# Fitting a nanobody to a helical face of an HPt domain

How can a binder cover a greasy patch without stranding the charged and polar groups around it? That was the problem posed by an HPt domain-containing protein from Algoriphagus, where a largely helical site mixes isoleucines, leucines and aromatic rings with lysines and glutamines.

The target sequence, possibly one domain of the protein, was: MKIKMDAIETPSLQYLHSLAKGNGQFENKIIKVLIKELPYEFKDYQKAIKSKNYFLASESVHKIKHKIAFFQMKNAYSIAEAHELSLREGQLIYQGEFLEIVTKIINFLSDCMD

The starting nanobody was: QVQLQESGGGLVQPGSSLRLSCAASGFNFNMVEFHWVRQAPGKGPEWVSSINLFGADTNYATSVKGRFSISRDNPSKTLYLQMNSLRPEDSAVYYCAAEDLAVLALSDDENIYRGQGTQVTVSS

Co-folded model of the target and the binder:
């Protein structure tokens, strides 16, 4: 059963900024990790989906879920959590929403680097 | 529709530089991993370089490392390859290739796109 979802949020770095407590080097290090790792994790997710290895896909969603947390996207986090669990049962019911979440974050990060 | 158009090739002498461009349209540029691939006459395609969605993670074939530099400009939807210290063995048709990560999970292989190529000839 698909859970009802509120609109997927606009990403924000305010949480990361507050976590850094004015340490710009710490904040930049975290952003660098996000930029390096998120494309790899999403590519792994897509490959796992293509090969119908839904358990492996759920492992990628788990990693991406923890990155979503840095962007203050509570509803997106809940969707990713539901997607992770449903994938372990062989279900793709949140695939579209998950693509939208990752796309929003990638667009946001790309805009931040312009 | 997805379109990739390479440009910037030409006939140059060894030691010269060239800058290749690839104009891309028809997809969300920010979701695309790009590659440069080259093919010399009578040879199979050779991977040259790749760049991630953000331009921060780049990779190069050993034969070009230190001489070639891949970059992307997401606002102008353009991929680049700066080629320095060109050698005769760099002569080839150069193609930009686009892997769209948004649709990678689809079962067909048409999520990888390639342009028509641009000829680079390095000759004394």
């Amino acid at each position: 059963m698909k859970i009802k979802m509120d609109a997927i949020e606009t990403p924000s770095l305010q949480y990361l900024h507050s976590l850094a407590k004015g340490n710009g080097q710490f904040e930049n290090k975290i952003i660098k990790v996000l930029i390096k790792e998120l494309p790899y994790e999403f590519k792994d997710y897509q490959k796992a989906i293509k090969s119908k290895n839904y358990f492996l896909a759920s492992e990628s969603v788990h990693k991406i879920k923890h990155k979503i947390a840095f962007f203050q996207m509570k509803n997106a986090y809940s969707i990713a959590e539901a997607h992770e669990l449903s994938l372990r049962e062989g279900q793709l019911i949140y695939q579209g929403e998950f693509l939208e979440i990752v796309t929003k974050i990638i667009n946001f990060l790309s805009d931040c680097m312009d | 529709q997805v379109q990739l158009q390479e440009s910037g090739g030409g006939l140059v002498q060894p030691g010269s530089s060239l800058r290749l461009s690839c104009a891309a349209s028809g997809f969300n540029f920010n979701m695309v991993e790009f590659h440069w691939v080259r093919q010399a006459p009578g040879k199979g395609p050779e991977w040259v370089s790749s760049i991630n969605l953000f331009g921060a993670d780049t990779n190069y074939a050993t034969s070009v490392k230190g001489r070639f530099s891949i970059s992307r400009d997401n606002p102008s939807k353009t991929l680049y390859l700066q080629m320095n210290s060109l050698r005769p063995e760099d002569s080839a048709v150069y193609y930009c290739a686009a892997e769209d990560l948004a649709v990678l999970a689809l079962s067909d292989d048409e999520n990888i796109y390639r342009g028509q190529g641009t000829q680079v000839t390095v000759s004394s």

Every structure and binding effect described here was computed rather than measured. Residues are numbered sequentially along each chain, not by an antibody scheme. Each variant was made from the running best and compared with it.

## M31Q

We began in the binder's CDR1, where Met31 rested against the target's Phe42, Thr103 and Ile106. Following M31Q, the target was predicted to be bound far worse than by the running best, our starting design. No reliable pose emerged. Glutamine has nearly methionine's reach, so the likely trouble was a polar amide on a mostly nonpolar patch.

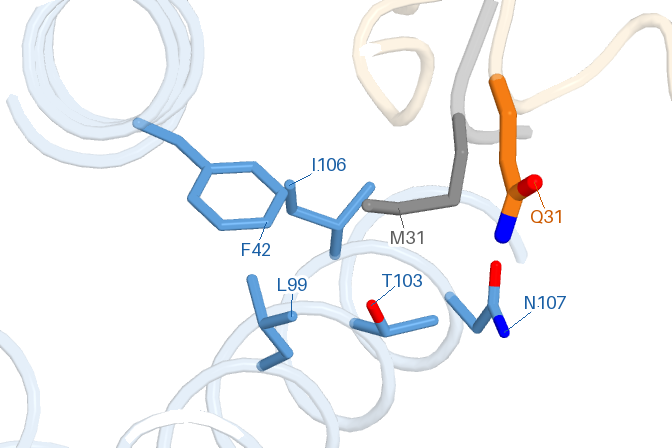
M31Q, with the old side chain gray, the new one orange, and target residues Phe42, Leu99, Thr103, Ile106 and Asn107 blue. In every panel, a dashed line is a polar contact in that particular model; some don't hold up in repeat predictions, and the text doesn't count them.

## N28L

Nearby, the binder's Asn28 only grazed the target's Thr103 and Asn107. Introduced into this binder, N28L was a large setback for predicted binding. The variant could not be placed with confidence. Leucine may suit these polar neighbours poorly, though such light contacts hardly explain the size of the loss.

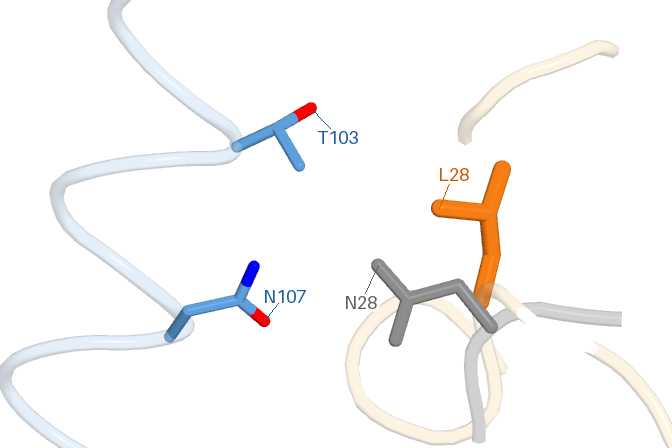
N28L beside target residues Thr103 and Asn107.

## L104Y

Over in CDR3, Leu104 lay against the target's Gln46. Once L104Y was introduced, the modelled binder became neither tighter nor weaker. Tyrosine kept that contact and added the target's Lys47 and Lys50, but touching these flexible side chains apparently earned little. Leucine stayed.

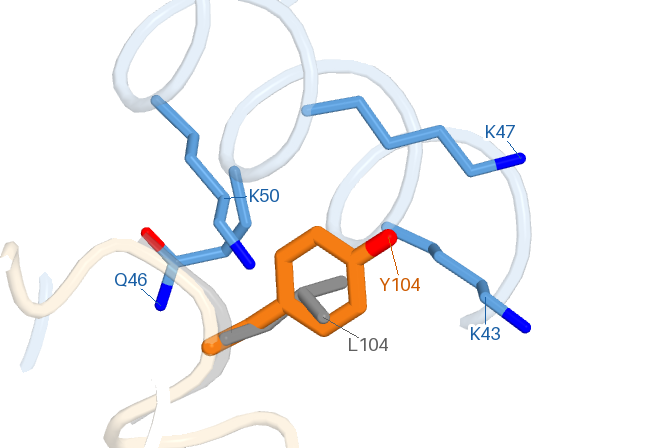
L104Y with target residues Lys43, Gln46, Lys47 and Lys50.

## M31V

This mutation shortened the binder's Met31, which touched the target's Phe42, Thr103 and Ile106. The predicted interaction between the target and the M31V variant suffered, and its pose was uncertain. Valine is nonpolar but short and branched, which suggests that the position needed reach as well as hydrophobicity.

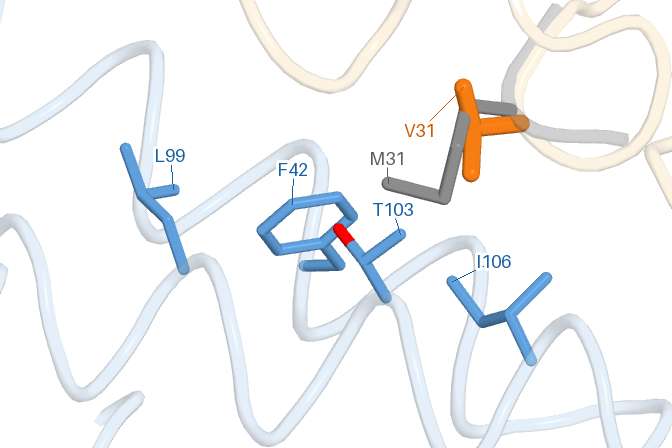
M31V with target residues Phe42, Leu99, Thr103 and Ile106.

## F54D

In CDR2, Phe54 sat among the target's Ile35, Pro39, Ile106, Leu109, Ser110 and Met113. The computed verdict on F54D was strongly detrimental. No dependable binding arrangement was found, probably because burying a carboxylate here would strip it of water with no positive charge to compensate.

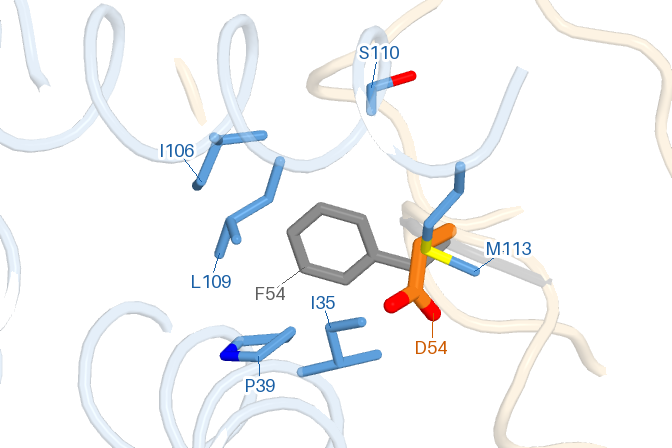
F54D laid onto the earlier design's pose, with target residues Ile35, Pro39, Ile106, Leu109, Ser110 and Met113.

## F54L

The same binder residue, Phe54, in the same hydrophobic cluster, next became leucine. For F54L, predicted binding was greatly improved relative to the running best, and the mutation was carried forward.

Leucine touched all six of the ring's target partners, while contacts shifted elsewhere. The binder's Asp57 met the target's Tyr40, and its Leu104 met the target's Gln95. A backbone hydrogen bond to the target's Gln46 passed from binder Ala102 to Val103. Meanwhile, binder Asn30 lost its hydrogen bond to target Ser110, and binder Leu53 left target Ile106. Perhaps the smaller side chain filled the same space more comfortably and let the nanobody settle.

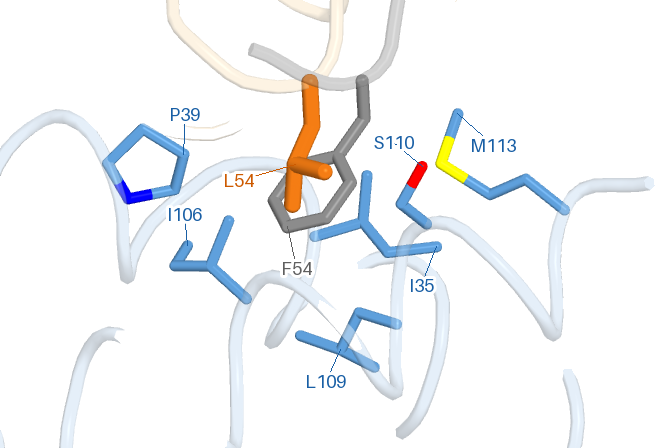
F54L among target residues Ile35, Pro39, Ile106, Leu109, Ser110 and Met113.

## L53F

Next door in CDR2, Leu53 now leaned on the target's Pro39. Following L53F, the target was expected to be bound far worse than by the running best. Phenylalanine kept that contact and added the target's Ile106, so lost contacts offered no explanation. The extra bulk may have hindered the seating of the loop.

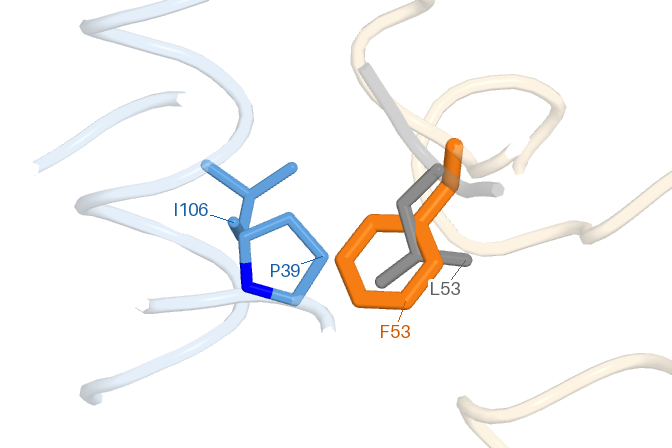
L53F with target residues Pro39 and Ile106.

## L101T

In CDR3, Leu101 pressed against the target's Phe42, and its backbone hydrogen-bonded to the target's Gln46. L101T was a major setback for modelled binding. Threonine merely brushed Gln46. The binder's Leu104 also lost target Gln95 and Leu99, and its Leu106 lost target Ile49, suggesting that Leu101 had helped to hold much of the loop in place.

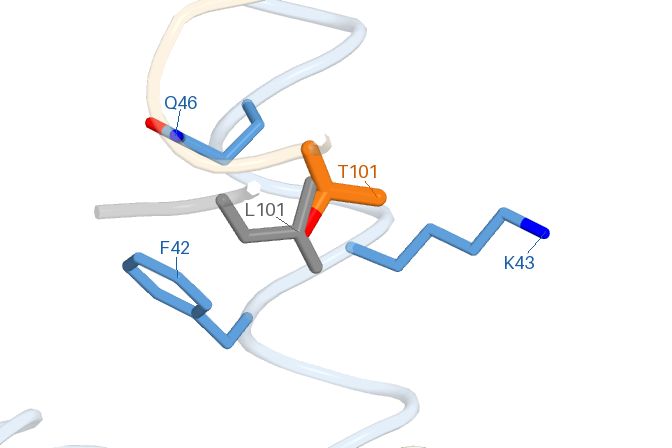
L101T with target residues Phe42, Lys43 and Gln46.

## L54V

The binder's Leu54 spanned the target's Ile35, Pro39, Ile106, Leu109, Ser110 and Met113. Once L54V was introduced, the nanobody became a far weaker binder in the prediction. Of those partners, valine kept only Ile35, Ile106 and Met113, and some framework and CDR3 contacts vanished too. One carbon smaller, it seemed too short to fill the patch.

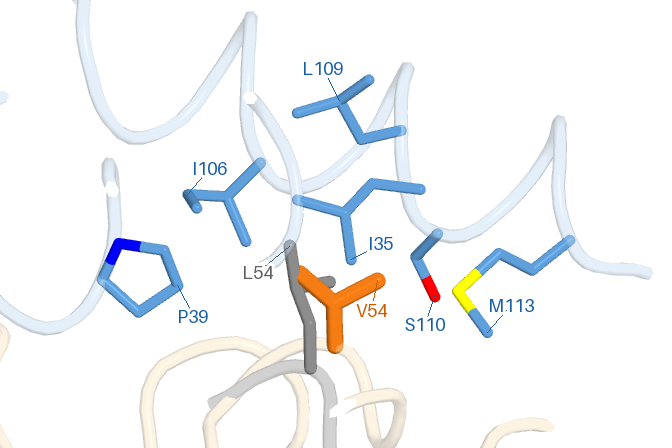
L54V among target residues Ile35, Pro39, Ile106, Leu109, Ser110 and Met113.

## N52F

Asn52, in CDR2, only skimmed the target's Lys36 and Pro39. The computed interaction between the target and the N52F variant benefited, making F54L/N52F the running best.

The new ring lay against the target's Pro39, Tyr40 and Lys43, probably turning an underused position into useful nonpolar packing. Binder Asn30 regained its hydrogen bond to target Ser110. In CDR3, the backbone bond to target Gln46 returned from Val103 to Ala102, and Leu104 moved back to that glutamine from target Gln95 and Leu99.

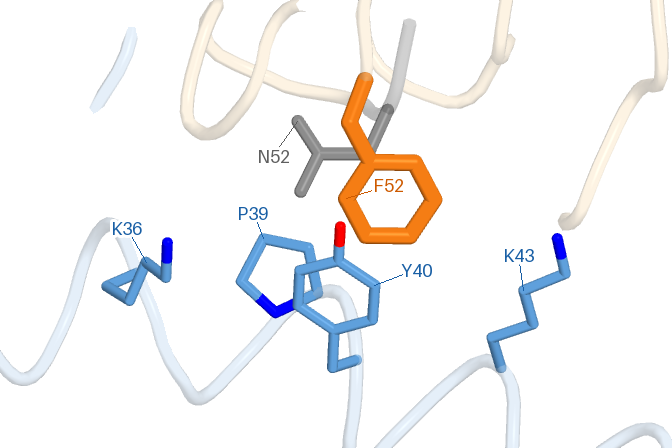
N52F with target residues Lys36, Pro39, Tyr40 and Lys43.

## M31S

The binder's Met31 still covered the target's Phe42, Thr103 and Ile106. The predicted verdict on M31S was detrimental. Serine made no lasting target contact, and the salt bridge from binder Glu99 to target Lys43 disappeared. As with glutamine and valine, the result pointed to a need for a side chain both long and nonpolar.

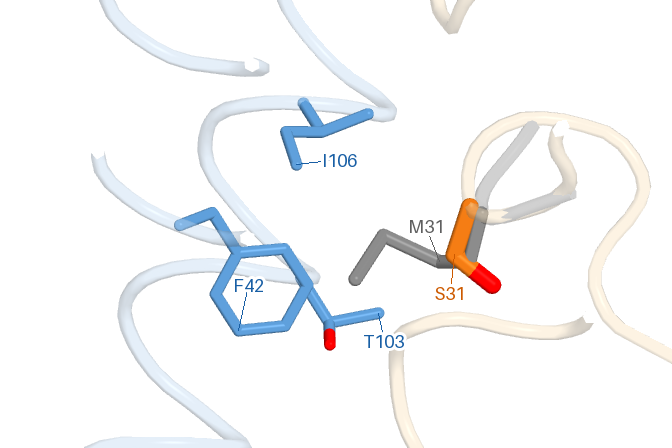
M31S with target residues Phe42, Thr103 and Ile106.

## D57E

In CDR2, Asp57 both hydrogen-bonded to the target's Tyr40 and rested against it. For D57E, predicted binding was essentially unchanged relative to the running best. Glutamate lost the packing but kept the hydrogen bond and the charge, which may have been enough. Aspartate was retained.

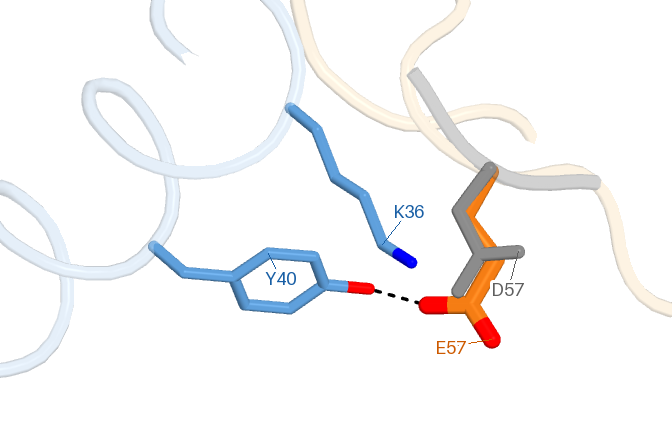
D57E near target residues Lys36 and Tyr40.

## D57Y

The binder's Asp57, bonded to the target's Tyr40, then became aromatic. Following D57Y, the target was predicted to be bound far worse than by the running best. The ring touched the target's Lys36 and Tyr40, but the hydrogen bond was gone. Packing apparently could not replace a carboxylate on this lysine-rich face.

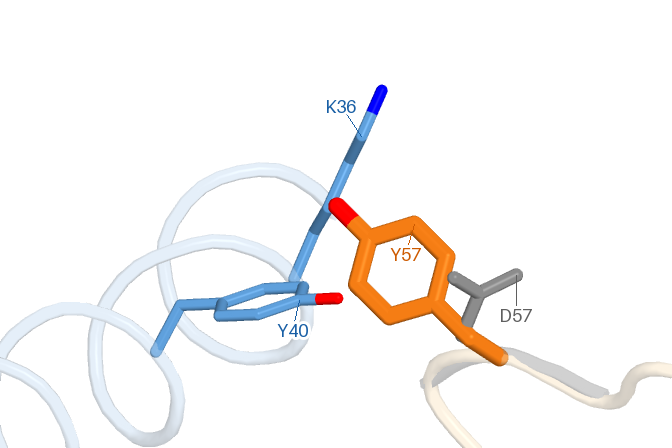
D57Y near target residues Lys36 and Tyr40.

## L53M

This mutation lengthened the binder's Leu53, which touched the target's Pro39. Introduced here, L53M was a setback for computed binding. Methionine also reached target Ile106, and binder Ala56 met target Pro39, but binder Glu99 lost its salt bridge. As with phenylalanine, extra reach did not pay, perhaps because leucine's shape fitted better.

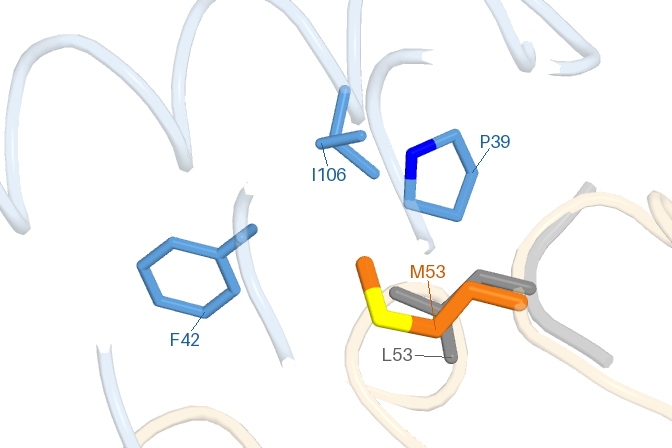
L53M with target residues Pro39, Phe42 and Ile106.

## L101P

The binder's Leu101 now lay along the target's Lys43, with its backbone still bonded to target Gln46. Once L101P was introduced, the modelled binder became far weaker. Proline preserved that bond but lost the packing, and the binder's Asn30, Glu99 and Leu104 each lost a contact. Like threonine, proline probably lacked leucine's reach, and it may also have strained the loop.

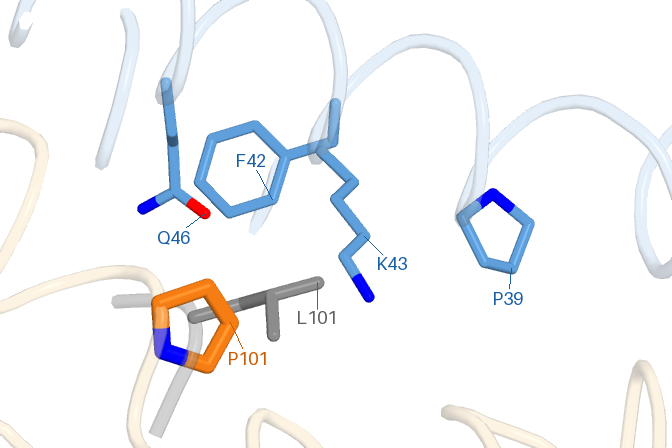
L101P with target residues Pro39, Phe42, Lys43 and Gln46.

## A105L

Further along CDR3, Ala105 nestled against the target's Gln46 and Ile49. The predicted interaction with the A105L variant suffered. Leucine traded target Ile49 for Lys50, while binder Leu104 shifted from target Gln46 to Gln95 and Leu99. The larger side chain probably did not fit where the methyl group had.

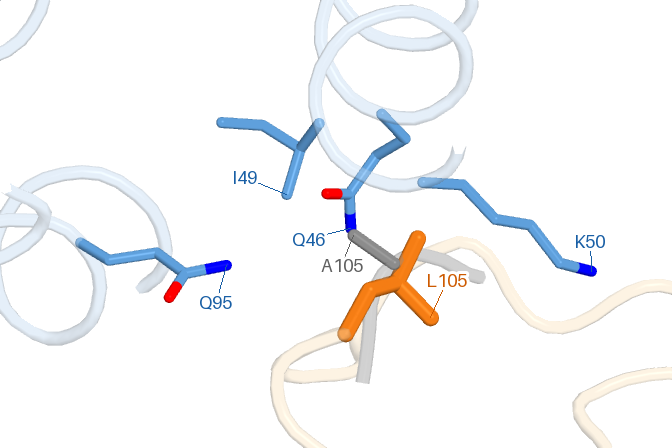
A105L with target residues Gln46, Ile49, Lys50 and Gln95.

## L104H

In the running best, Leu104 touched the target's Gln46. The computed verdict on L104H was detrimental. Histidine instead rested on the target's Gln95 and hydrogen-bonded to it, the loop's backbone bonding shifted, and binder Glu99 lost its salt bridge. Tyrosine had been tolerated earlier while staying on Gln46, so the rearrangement may have mattered more than the ring itself.

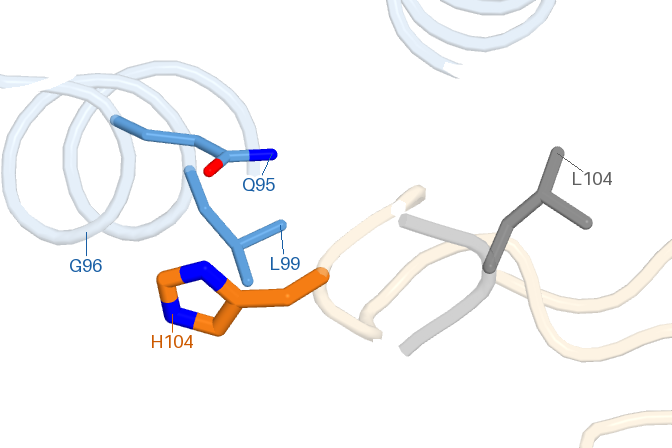
L104H, with the old binder laid onto the new pose, near target residues Gln95, Gly96 and Leu99.

## D109T

Asp109 in CDR3, initially salt-bridged to the target's Lys50, by now scarcely reached it. For D109T, predicted binding was about unchanged relative to the running best, and the mutation was not kept. Threonine found no stable partner, but there was probably little to lose. Binder Glu99 lost its salt bridge here too, so that loss alone was unlikely to explain the earlier setbacks.

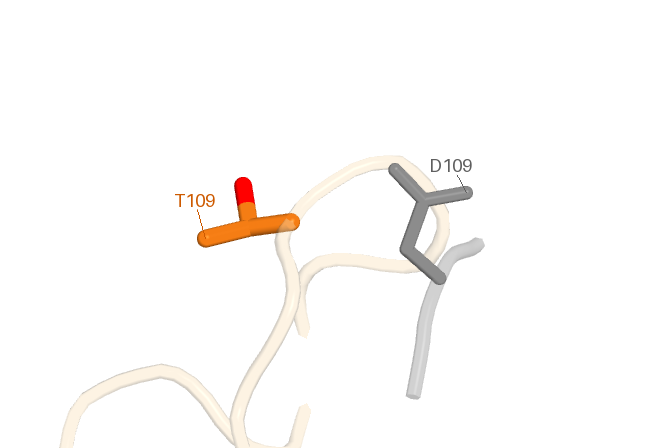
D109T, with the old binder laid onto the new pose and no target residue close enough to be drawn.

## N52F/F54L

The best design overall carried N52F/F54L. It had a confidently modelled interface and was predicted to bind far better than the start.

Its sequence was: QVQLQESGGGLVQPGSSLRLSCAASGFNFNMVEFHWVRQAPGKGPEWVSSIFLLGADTNYATSVKGRFSISRDNPSKTLYLQMNSLRPEDSAVYYCAAEDLAVLALSDDENIYRGQGTQVTVSS

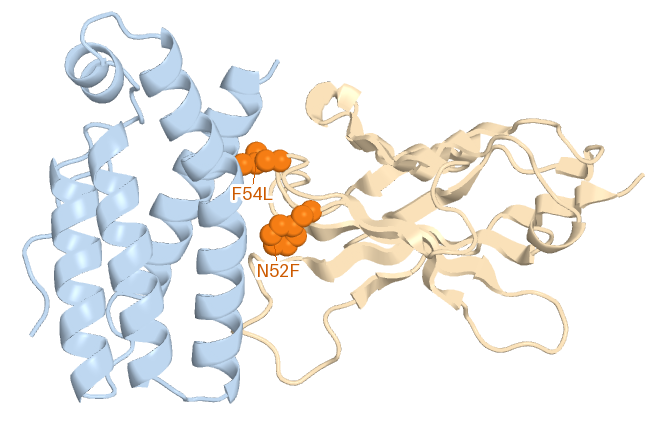
The whole final complex, with the target pale blue, the binder pale orange and the N52F/F54L side chains as orange spheres.

So what did this target want? The predictions favored hydrophobic side chains of the right shape. In the binder, that meant leucine at 54 for the cluster around target Ile35, Ile106, Leu109 and Met113, and phenylalanine at 52 across target Pro39, Tyr40 and Lys43. It also meant a long, nonpolar Met31 reaching target Phe42, leucines at 53 and 101, and a small Ala105 beside target Ile49.

Around that core, the favored design kept polar partners. The binder's Asn28 and Asn30 bonded to target Asn107, an acidic residue at 57 bonded to target Tyr40, and the CDR3 backbone held target Gln46. Binder Glu33 and Glu99 paired with target Lys43, though neither was mutated.

The predictions argued against charge at binder position 54, short or polar replacements at 31 and 101, leucine at 28, tyrosine at 57, histidine at 104, and extra bulk at 53 or 105. Above all, they favored a close fit over simply touching more of the target.